# Refining a nanobody against a PepSY domain-containing protein

The target is a PepSY domain-containing protein from Mesorhizobium sp. YM1C-6-2.

Target sequence, possibly one domain of the protein: MTANPAPAQNFCAARAEMVKSLADKFKENPTAVGQIDGSAVIEVFVSEKGSWTILATDTNGQSCVVSAGEGFEFNVAALGEGA

Starting nanobody, numbered sequentially along the chain: QVQLVESGGGLVQPGGSLRLSCAASRSISDSLGVGWYRQAPGKERESVASHVSAATPRYADSVKGRFTISRDNAKNTVYLQMNSLKPEDTAVYYCTTLYIDEGRRSWGQGTQVTVSS

Predicted structure:
Amino acid sequence: MTANPAPAQNFCAARAEMVKSLADKFKENPTAVGQIDGSAVIEVFVSEKGSWTILATDTNGQSCVVSAGEGFEFNVAALGEGA
Amino acid sequence: QVQLVESGGGLVQPGGSLRLSCAASRSISDSLGVGWYRQAPGKERESVASHVSAATPRYADSVKGRFTISRDNAKNTVYLQMNSLKPEDTAVYYCTTLYIDEGRRSWGQGTQVTVSS
Repeated sequence: MTANPAPAQNFCAARAEMVKSLADKFKENPTAVGQIDGSAVIEVFVSEKGSWTILATDTNGQSCVVSAGEGFEFNVAALGEGA
Repeated sequence: QVQLVESGGGLVQPGGSLRLSCAASRSISDSLGVGWYRQAPGKERESVASHVSAATPRYADSVKGRFTISRDNAKNTVYLQMNSLKPEDTAVYYCTTLYIDEGRRSWGQGTQVTVSS
């Protein structure tokens, strides 16, 4: 828990470039955002096929991949009608 | 899971050059990104170079201007051209890739680079 995270293992790019790569190659588009504090945000990108990627973006506009995978599903009740 | 095999390491004198190769068993054009990391004895693994698809390649400050990451999609191979090598570049060099559908990064076994006068 206090171990230095392995940021050396993360792929990072300017947010605009990362978003373009996710959209173009994986058809993943931004779906949710959360703020860590005043210094960074977490963004979830999801495709219609259920692939997903979580980015962390710092105040300098650098986005790094936190995690990715397949099988993403929304809770249907939480999405509501016409979302 | 993709298999990655690094090669091209060896012993070289300071100021010399080496080109590392990383052969992938899966199309690297389908990956989100490719990268090179290194680990020197007694130190943590550190990023050396990385290239997210449509982005500009990124480099560690210690190698900027001397190392170049590239790829050949037809050969499913990632390269690291290392010029003006210094003793502090001595390390095991690892190739890594990320495919979204695999959920985790893949790593190769590493190739040793030793820069010694």

Every structure here is computed rather than measured, and each substitution's effect is judged from the score a prediction model gives the interface.

## 1. Gly33→Lys

The first variant, Gly33→Lys in CDR1, is far inferior by the score to the starting design, which remains the reference (the best design so far). The nanobody's Gly33 only grazes target Phe11, and with lysine the model finds no reliable binding arrangement. A long, charged side chain probably has too little room beside that aromatic ring.

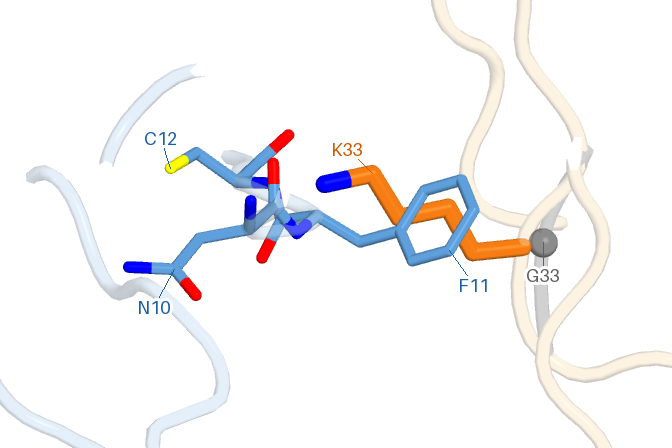
Gly33→Lys laid onto the reference pose near target Asn10, Phe11 and Cys12, with the old side chain in gray, the new one in orange and target residues in blue. Each close-up shows one of several predicted models, with close polar atoms joined by dashes; only those that persist from model to model count as bonds in the text.

## 2. Thr56→Asn

Thr56→Asn in CDR2 gives an inferior score and is dropped. Thr56 hydrogen-bonds through its backbone to target Glu17, whereas the variant cannot be placed with confidence. Asparagine has the same backbone atoms, so that bond alone does not explain the result. Threonine's branched side chain may help hold the loop in shape.

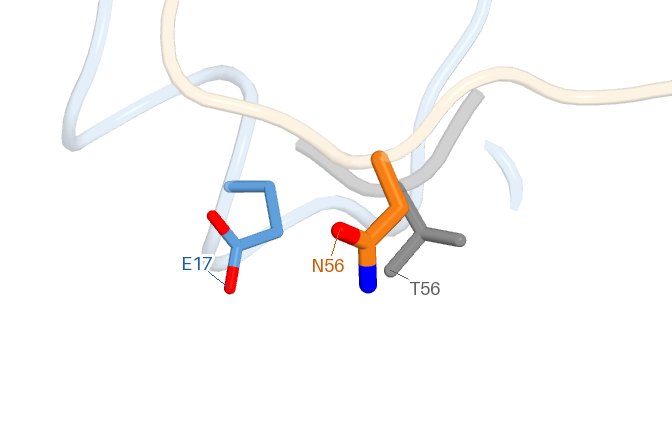
Thr56→Asn beside target Glu17.

## 3. Val52→Trp

With Val52→Trp in CDR2, the score is far inferior to that of the reference. Val52 nestles among target Phe11, Ala13 and Met18, and the tryptophan variant has no dependable modelled complex. Both residues are hydrophobic, so size is the likely problem: an indole ring needs much more space than valine does.

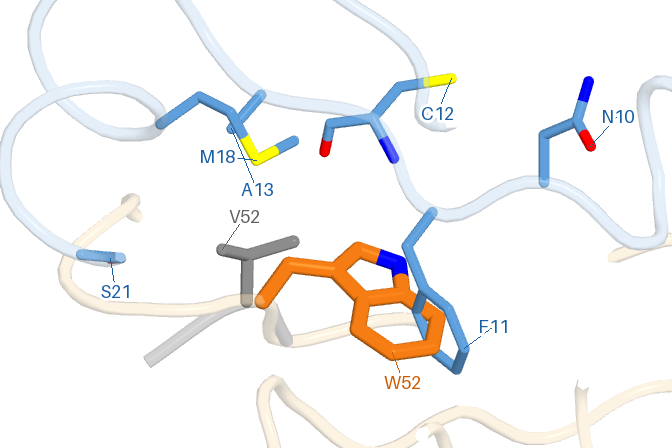
Val52→Trp laid onto the reference pose among target Phe11, Ala13 and Met18.

## 4. Leu98→Val

Leu98→Val in CDR3 is far inferior by the score and is discarded. Leu98 rests against target Phe11 and Val65, but with valine the docking becomes uncertain. The shorter side chain presumably cannot reach across this nonpolar patch, leaving a gap in the interface.

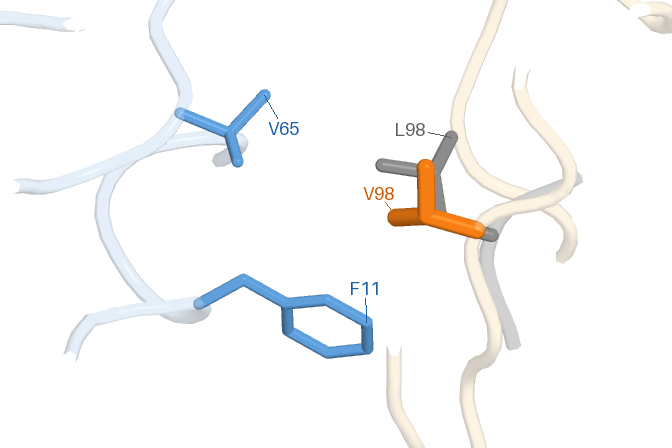
Leu98→Val near target Phe11 and Val65.

## 5. Ala54→Arg

The score is essentially unchanged by Ala54→Arg in CDR2, so the reference stands. Ala54 makes a backbone hydrogen bond to target Ser21. Arginine instead forms a salt bridge with target Asp24 and lies along target Lys25. The nanobody's Ser31 and Ser53 also gain hydrogen bonds to Lys25, and its Val52 meets target Cys12.

Additional contacts need not mean a better design. Salt bridges at a protein surface compete with water and often contribute little, which may be the case here.

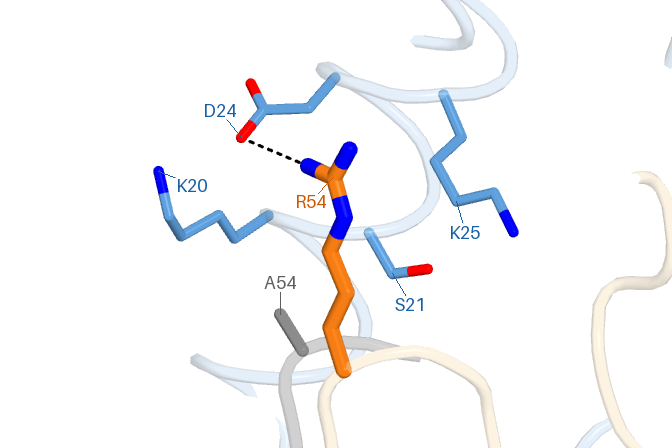
Ala54→Arg near target Ser21, Asp24 and Lys25.

## 6. Ser50→Met

Ser50→Met in CDR2 proves inferior by the score and is not kept. The small serine sits against target Phe11, while the methionine variant yields no trustworthy pose. Methionine often pairs well with aromatic rings, but it probably needs more room than this position offers.

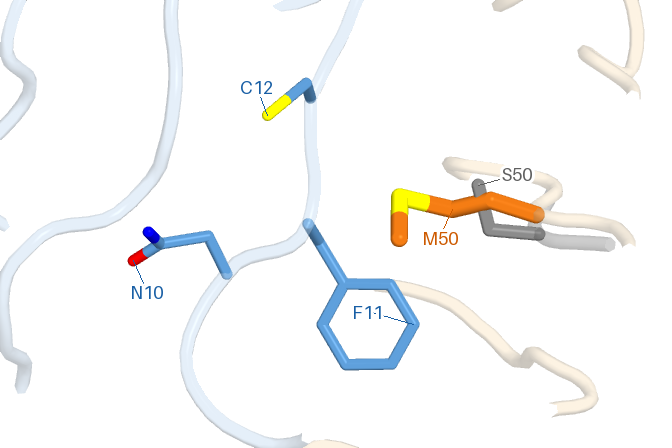
Ser50→Met next to target Asn10, Phe11 and Cys12.

## 7. Ala55→Tyr

A far inferior score follows Ala55→Tyr in CDR2. Ala55 touches Glu17 on the target's helix, and with tyrosine the model cannot settle on a complex. The large ring may push the loop away from the helix. The starting design is still the reference.

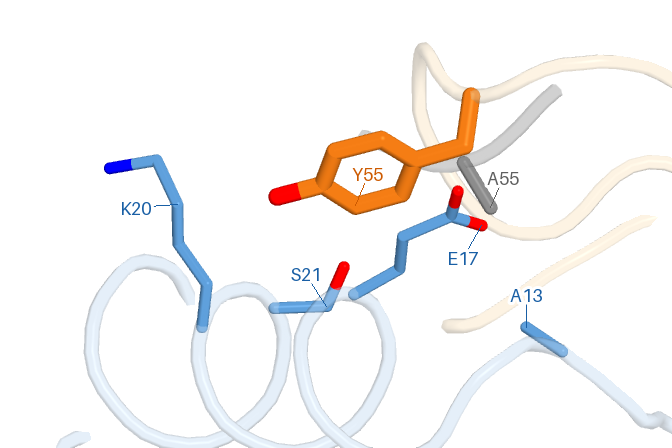
Ala55→Tyr near target Ala13, Glu17, Lys20 and Ser21.

## 8. Val34→Ile

Val34→Ile in CDR1 scores about level with the reference and is not adopted. Either residue merely brushes target Phe11, so the extra carbon seems to add little. Elsewhere in the nanobody, Ser31 and Ser53 gain hydrogen bonds to target Lys25, Arg71 comes near that like-charged lysine, and Arg105 loses its hydrogen bond to target Asn10. These shifts have no clear net effect.

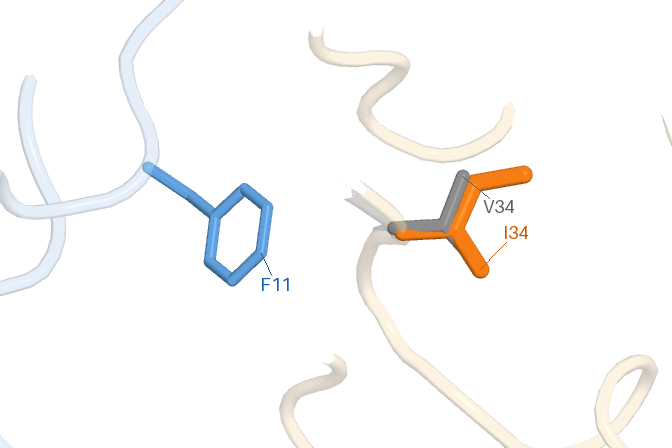
Val34→Ile near target Phe11.

## 9. Leu98→Phe

Leu98→Phe in CDR3 is far superior by the score, and this variant becomes the reference. Phenylalanine keeps leucine's contacts with target Phe11 and Val65 and extends to target Ala68. Together with the valine result, this suggests a hydrophobic space that valine underfills, leucine partly fills and an aromatic ring fills well.

The nanobody's Ser31 and Ser53 gain hydrogen bonds to target Lys25, and its Arg105 loses the one to target Asn10. The same shifts accompany the neutral Val34→Ile, so the ring's packing is the likelier source of the gain.

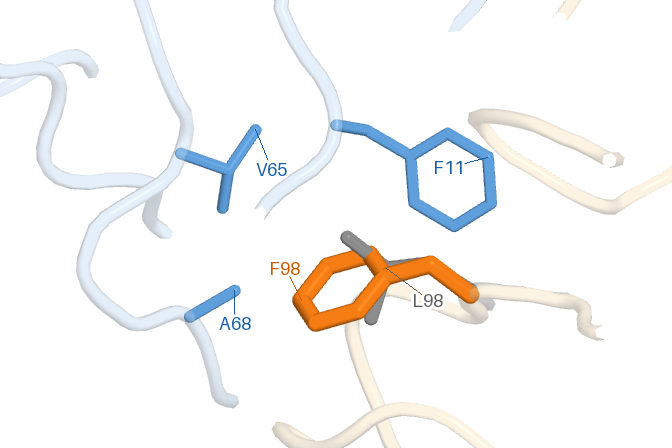
Leu98→Phe among target Phe11, Val65 and Ala68.

## 10. Ser53→Arg

Against the new reference, Ser53→Arg in CDR2 is far inferior by the score and is set aside. Ser53 hydrogen-bonds to target Lys25 and, through its backbone, to target Ser21. No convincing arrangement emerges with arginine. It replaces a small hydroxyl that can accept a hydrogen bond from lysine with a bulky positive group, which probably both crowds and repels Lys25.

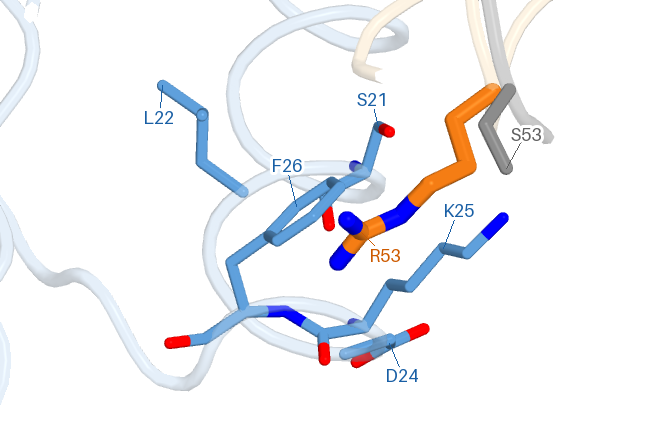
Ser53→Arg laid onto the reference pose near target Ser21, Asp24 and Lys25.

## 11. Ile100→Leu

Ile100→Leu in CDR3 scores as far inferior, and isoleucine stays. Ile100 lies against target Phe26 and Ala68 and makes a backbone-to-backbone hydrogen bond with target Gly69. Leucine retains only the Phe26 contact. The nanobody's Leu32 also trades target Leu22 for Met18, and the backbone hydrogen bond to target Ser21 passes from Ser53 to Ala54.

The two side chains are isomers, which points to shape. Isoleucine branches closer to the backbone and favors extended conformations, so it may position CDR3 better against the target's strand.

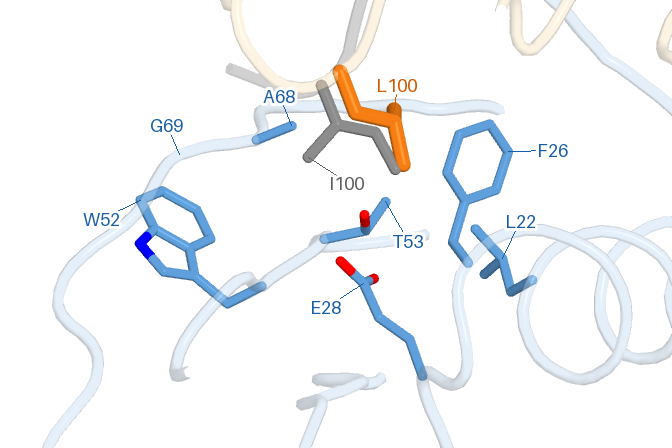
Ile100→Leu near target Phe26, Ala68 and Gly69.

## 12. Leu32→Glu

By the score, Leu32→Glu in CDR1 is far inferior to the reference and goes no further. Leu32 leans on Leu22 and Phe26 of the target's helix, and the glutamate variant's position on the target is left unresolved. Burying a carboxylate against nonpolar residues strips away its water without supplying a partner, a likely reason for the loss.

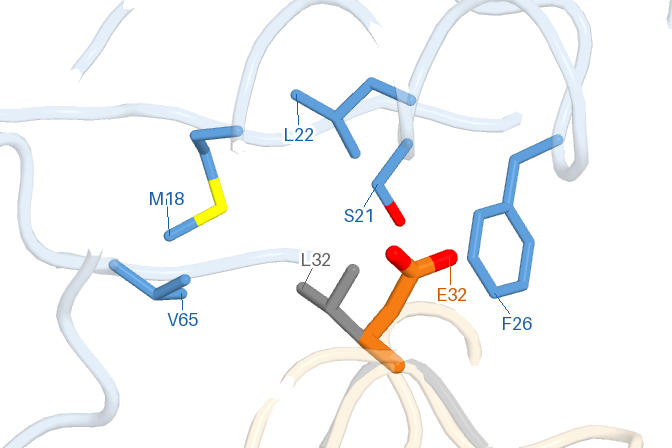
Leu32→Glu laid onto the reference pose near target Met18, Leu22 and Phe26.

## 13. Gly33→Ala

Gly33→Ala in CDR1 earns a superior score and joins Phe98 in the reference. Where glycine hardly reaches target Phe11, alanine's methyl group sits against it. Alanine also restricts the backbone, which may steady the loop. Read alongside the lysine variant, the result suggests room for a small nonpolar group but not a long, charged one.

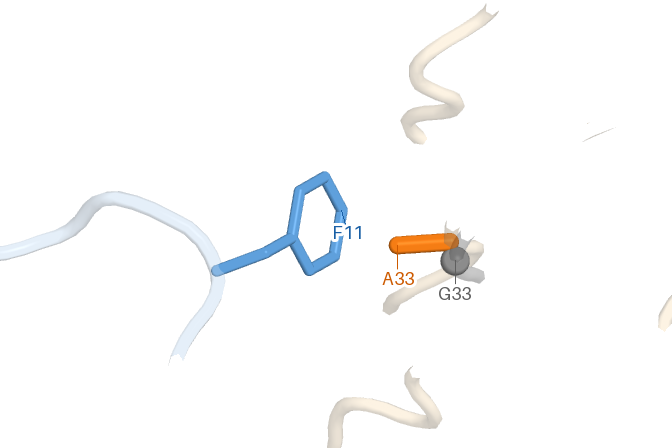
Gly33→Ala beside target Phe11.

## 14. Val34→Ala

Val34→Ala in CDR1 makes no appreciable difference to the score, so valine is retained. Both residues have only marginal contact with target Phe11. Since a larger and a smaller side chain are each neutral, this position appears to contribute little to the interface.

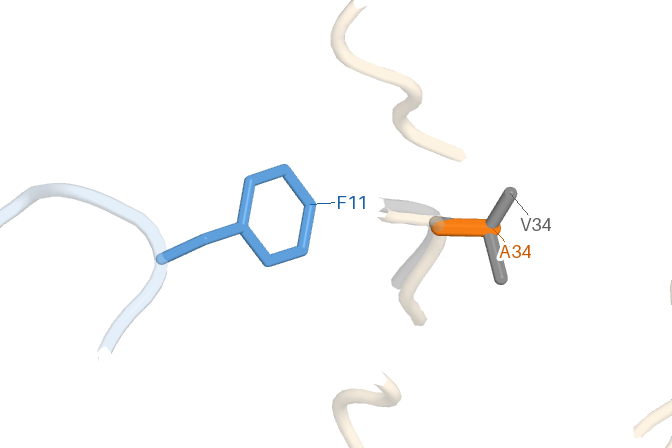
Val34→Ala near target Phe11.

## 15. Val52→Ile

The Val52→Ile variant in CDR2 is on a par with the reference and does not replace it. Isoleucine meets the same target residues as valine: Phe11, Ala13 and Met18. The nanobody's Arg58 gains contact with target Ala13, while its Ser31 loses the backbone hydrogen bond to target Lys25 and its Ala54 parts from target Ser21. The site apparently accommodates an extra carbon, though not the bulk of tryptophan.

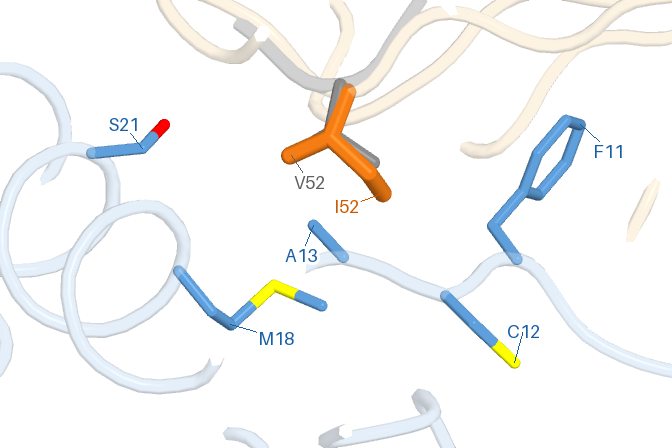
Val52→Ile among target Phe11, Ala13 and Met18.

## 16. Ala54→Leu

Ala54→Leu in CDR2 is superior by the score and is carried forward with Ala33 and Phe98. Both alanine and leucine touch target Ser21, and the nanobody's Ser31 loses its backbone hydrogen bond to target Lys25, so the contacts do not explain the gain. Leucine may cover more of the helix surface without the cost of desolvating a charge. That would fit arginine's neutral result, although arginine is tested on a different reference.

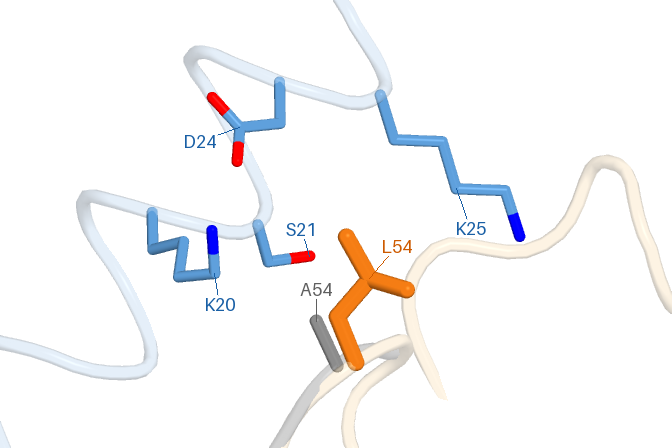
Ala54→Leu near target Lys20, Ser21, Asp24 and Lys25.

## 17. Leu32→Phe

Leu32→Phe in CDR1 leaves the score about where it is, and the reference keeps leucine. The ring preserves the contacts with target Leu22 and Phe26 and adds target Met18 and Val65, yet the wider reach brings no clear benefit. Given the glutamate result, hydrophobic character seems to matter more here than additional size.

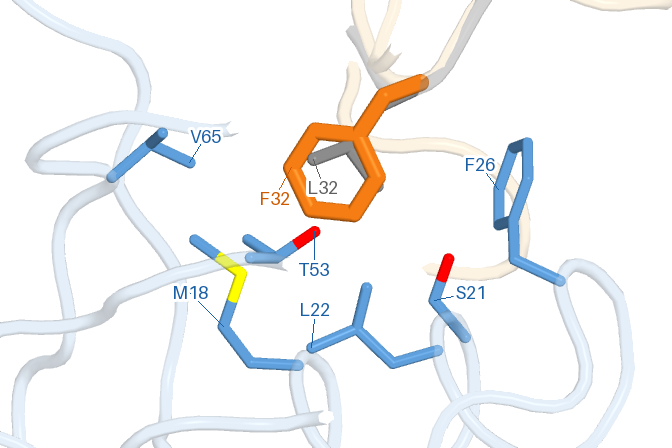
Leu32→Phe among target Met18, Leu22, Phe26 and Val65.

## 18. Val34→Ala

Val34→Ala, now made in the reference containing Leu54, is again comparable by the score and is not taken up. Alanine, like valine, just skims target Phe11, reinforcing the view that this CDR1 side chain is peripheral.

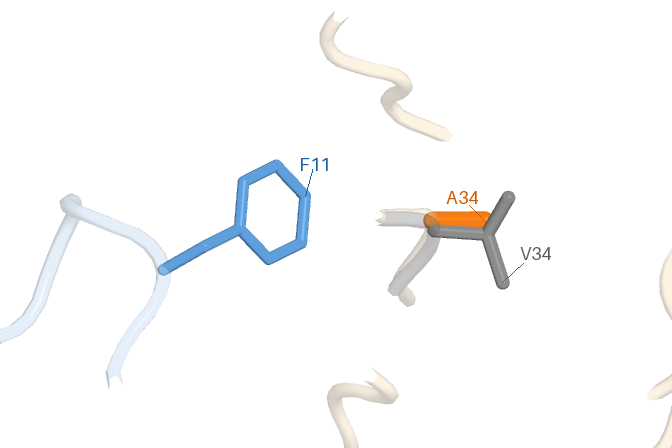
Val34→Ala beside target Phe11.

## The resulting design

The best design overall is Gly33→Ala/Ala54→Leu/Leu98→Phe. It is far superior to the start by the score, and its interface is predicted with confidence, though whether it binds in an experiment is unknown.

Final nanobody sequence: QVQLVESGGGLVQPGGSLRLSCAASRSISDSLAVGWYRQAPGKERESVASHVSLATPRYADSVKGRFTISRDNAKNTVYLQMNSLKPEDTAVYYCTTFYIDEGRRSWGQGTQVTVSS

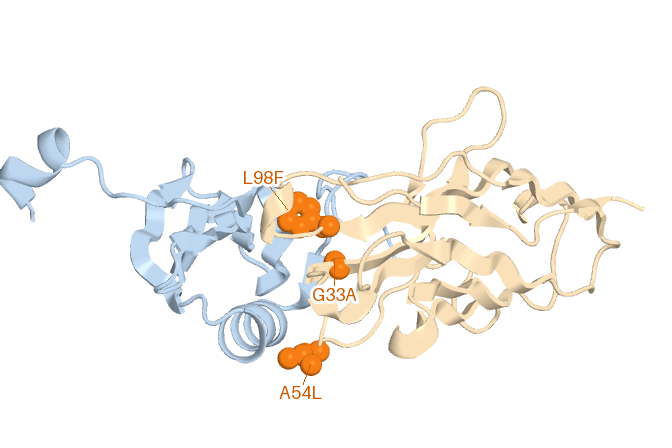
The final complex, with the target in pale blue, the nanobody in pale orange and the side chains that differ from the start as orange spheres.

## What the predictions favor for this target

The predictions favor closely fitted nonpolar packing around target Phe11 and the neighboring Val65 and Ala68. On the nanobody, that means phenylalanine at 98, alanine at 33 and the small serine at 50. Position 52 suits valine or isoleucine against target Ala13 and Met18. Position 32 takes leucine or phenylalanine against target Leu22 and Phe26, while position 100 prefers isoleucine, which contacts target Phe26 and Ala68 and pairs its backbone with target Gly69.

Along the target's helix, the favored CDR2 has Ser53 hydrogen-bonding to target Ser21 and Lys25, Leu54 against Ser21, and the compact Ala55 and Thr56 at target Glu17. The nanobody's Ser29, Arg58 and Arg105 also make hydrogen bonds, to target Lys25, Gln62 and Gln9 respectively, but their importance is untested. Nanobody position 34 accepts alanine, valine or isoleucine about equally.

The substitutions to avoid in the nanobody, by these predictions, are charged residues at 32, 33 and 53, bulky ones at 50, 52 and 55, and a shorter one at 98. Even conservative changes such as Thr56→Asn and Ile100→Leu are disfavored, so side-chain shape deserves as much attention as chemical class.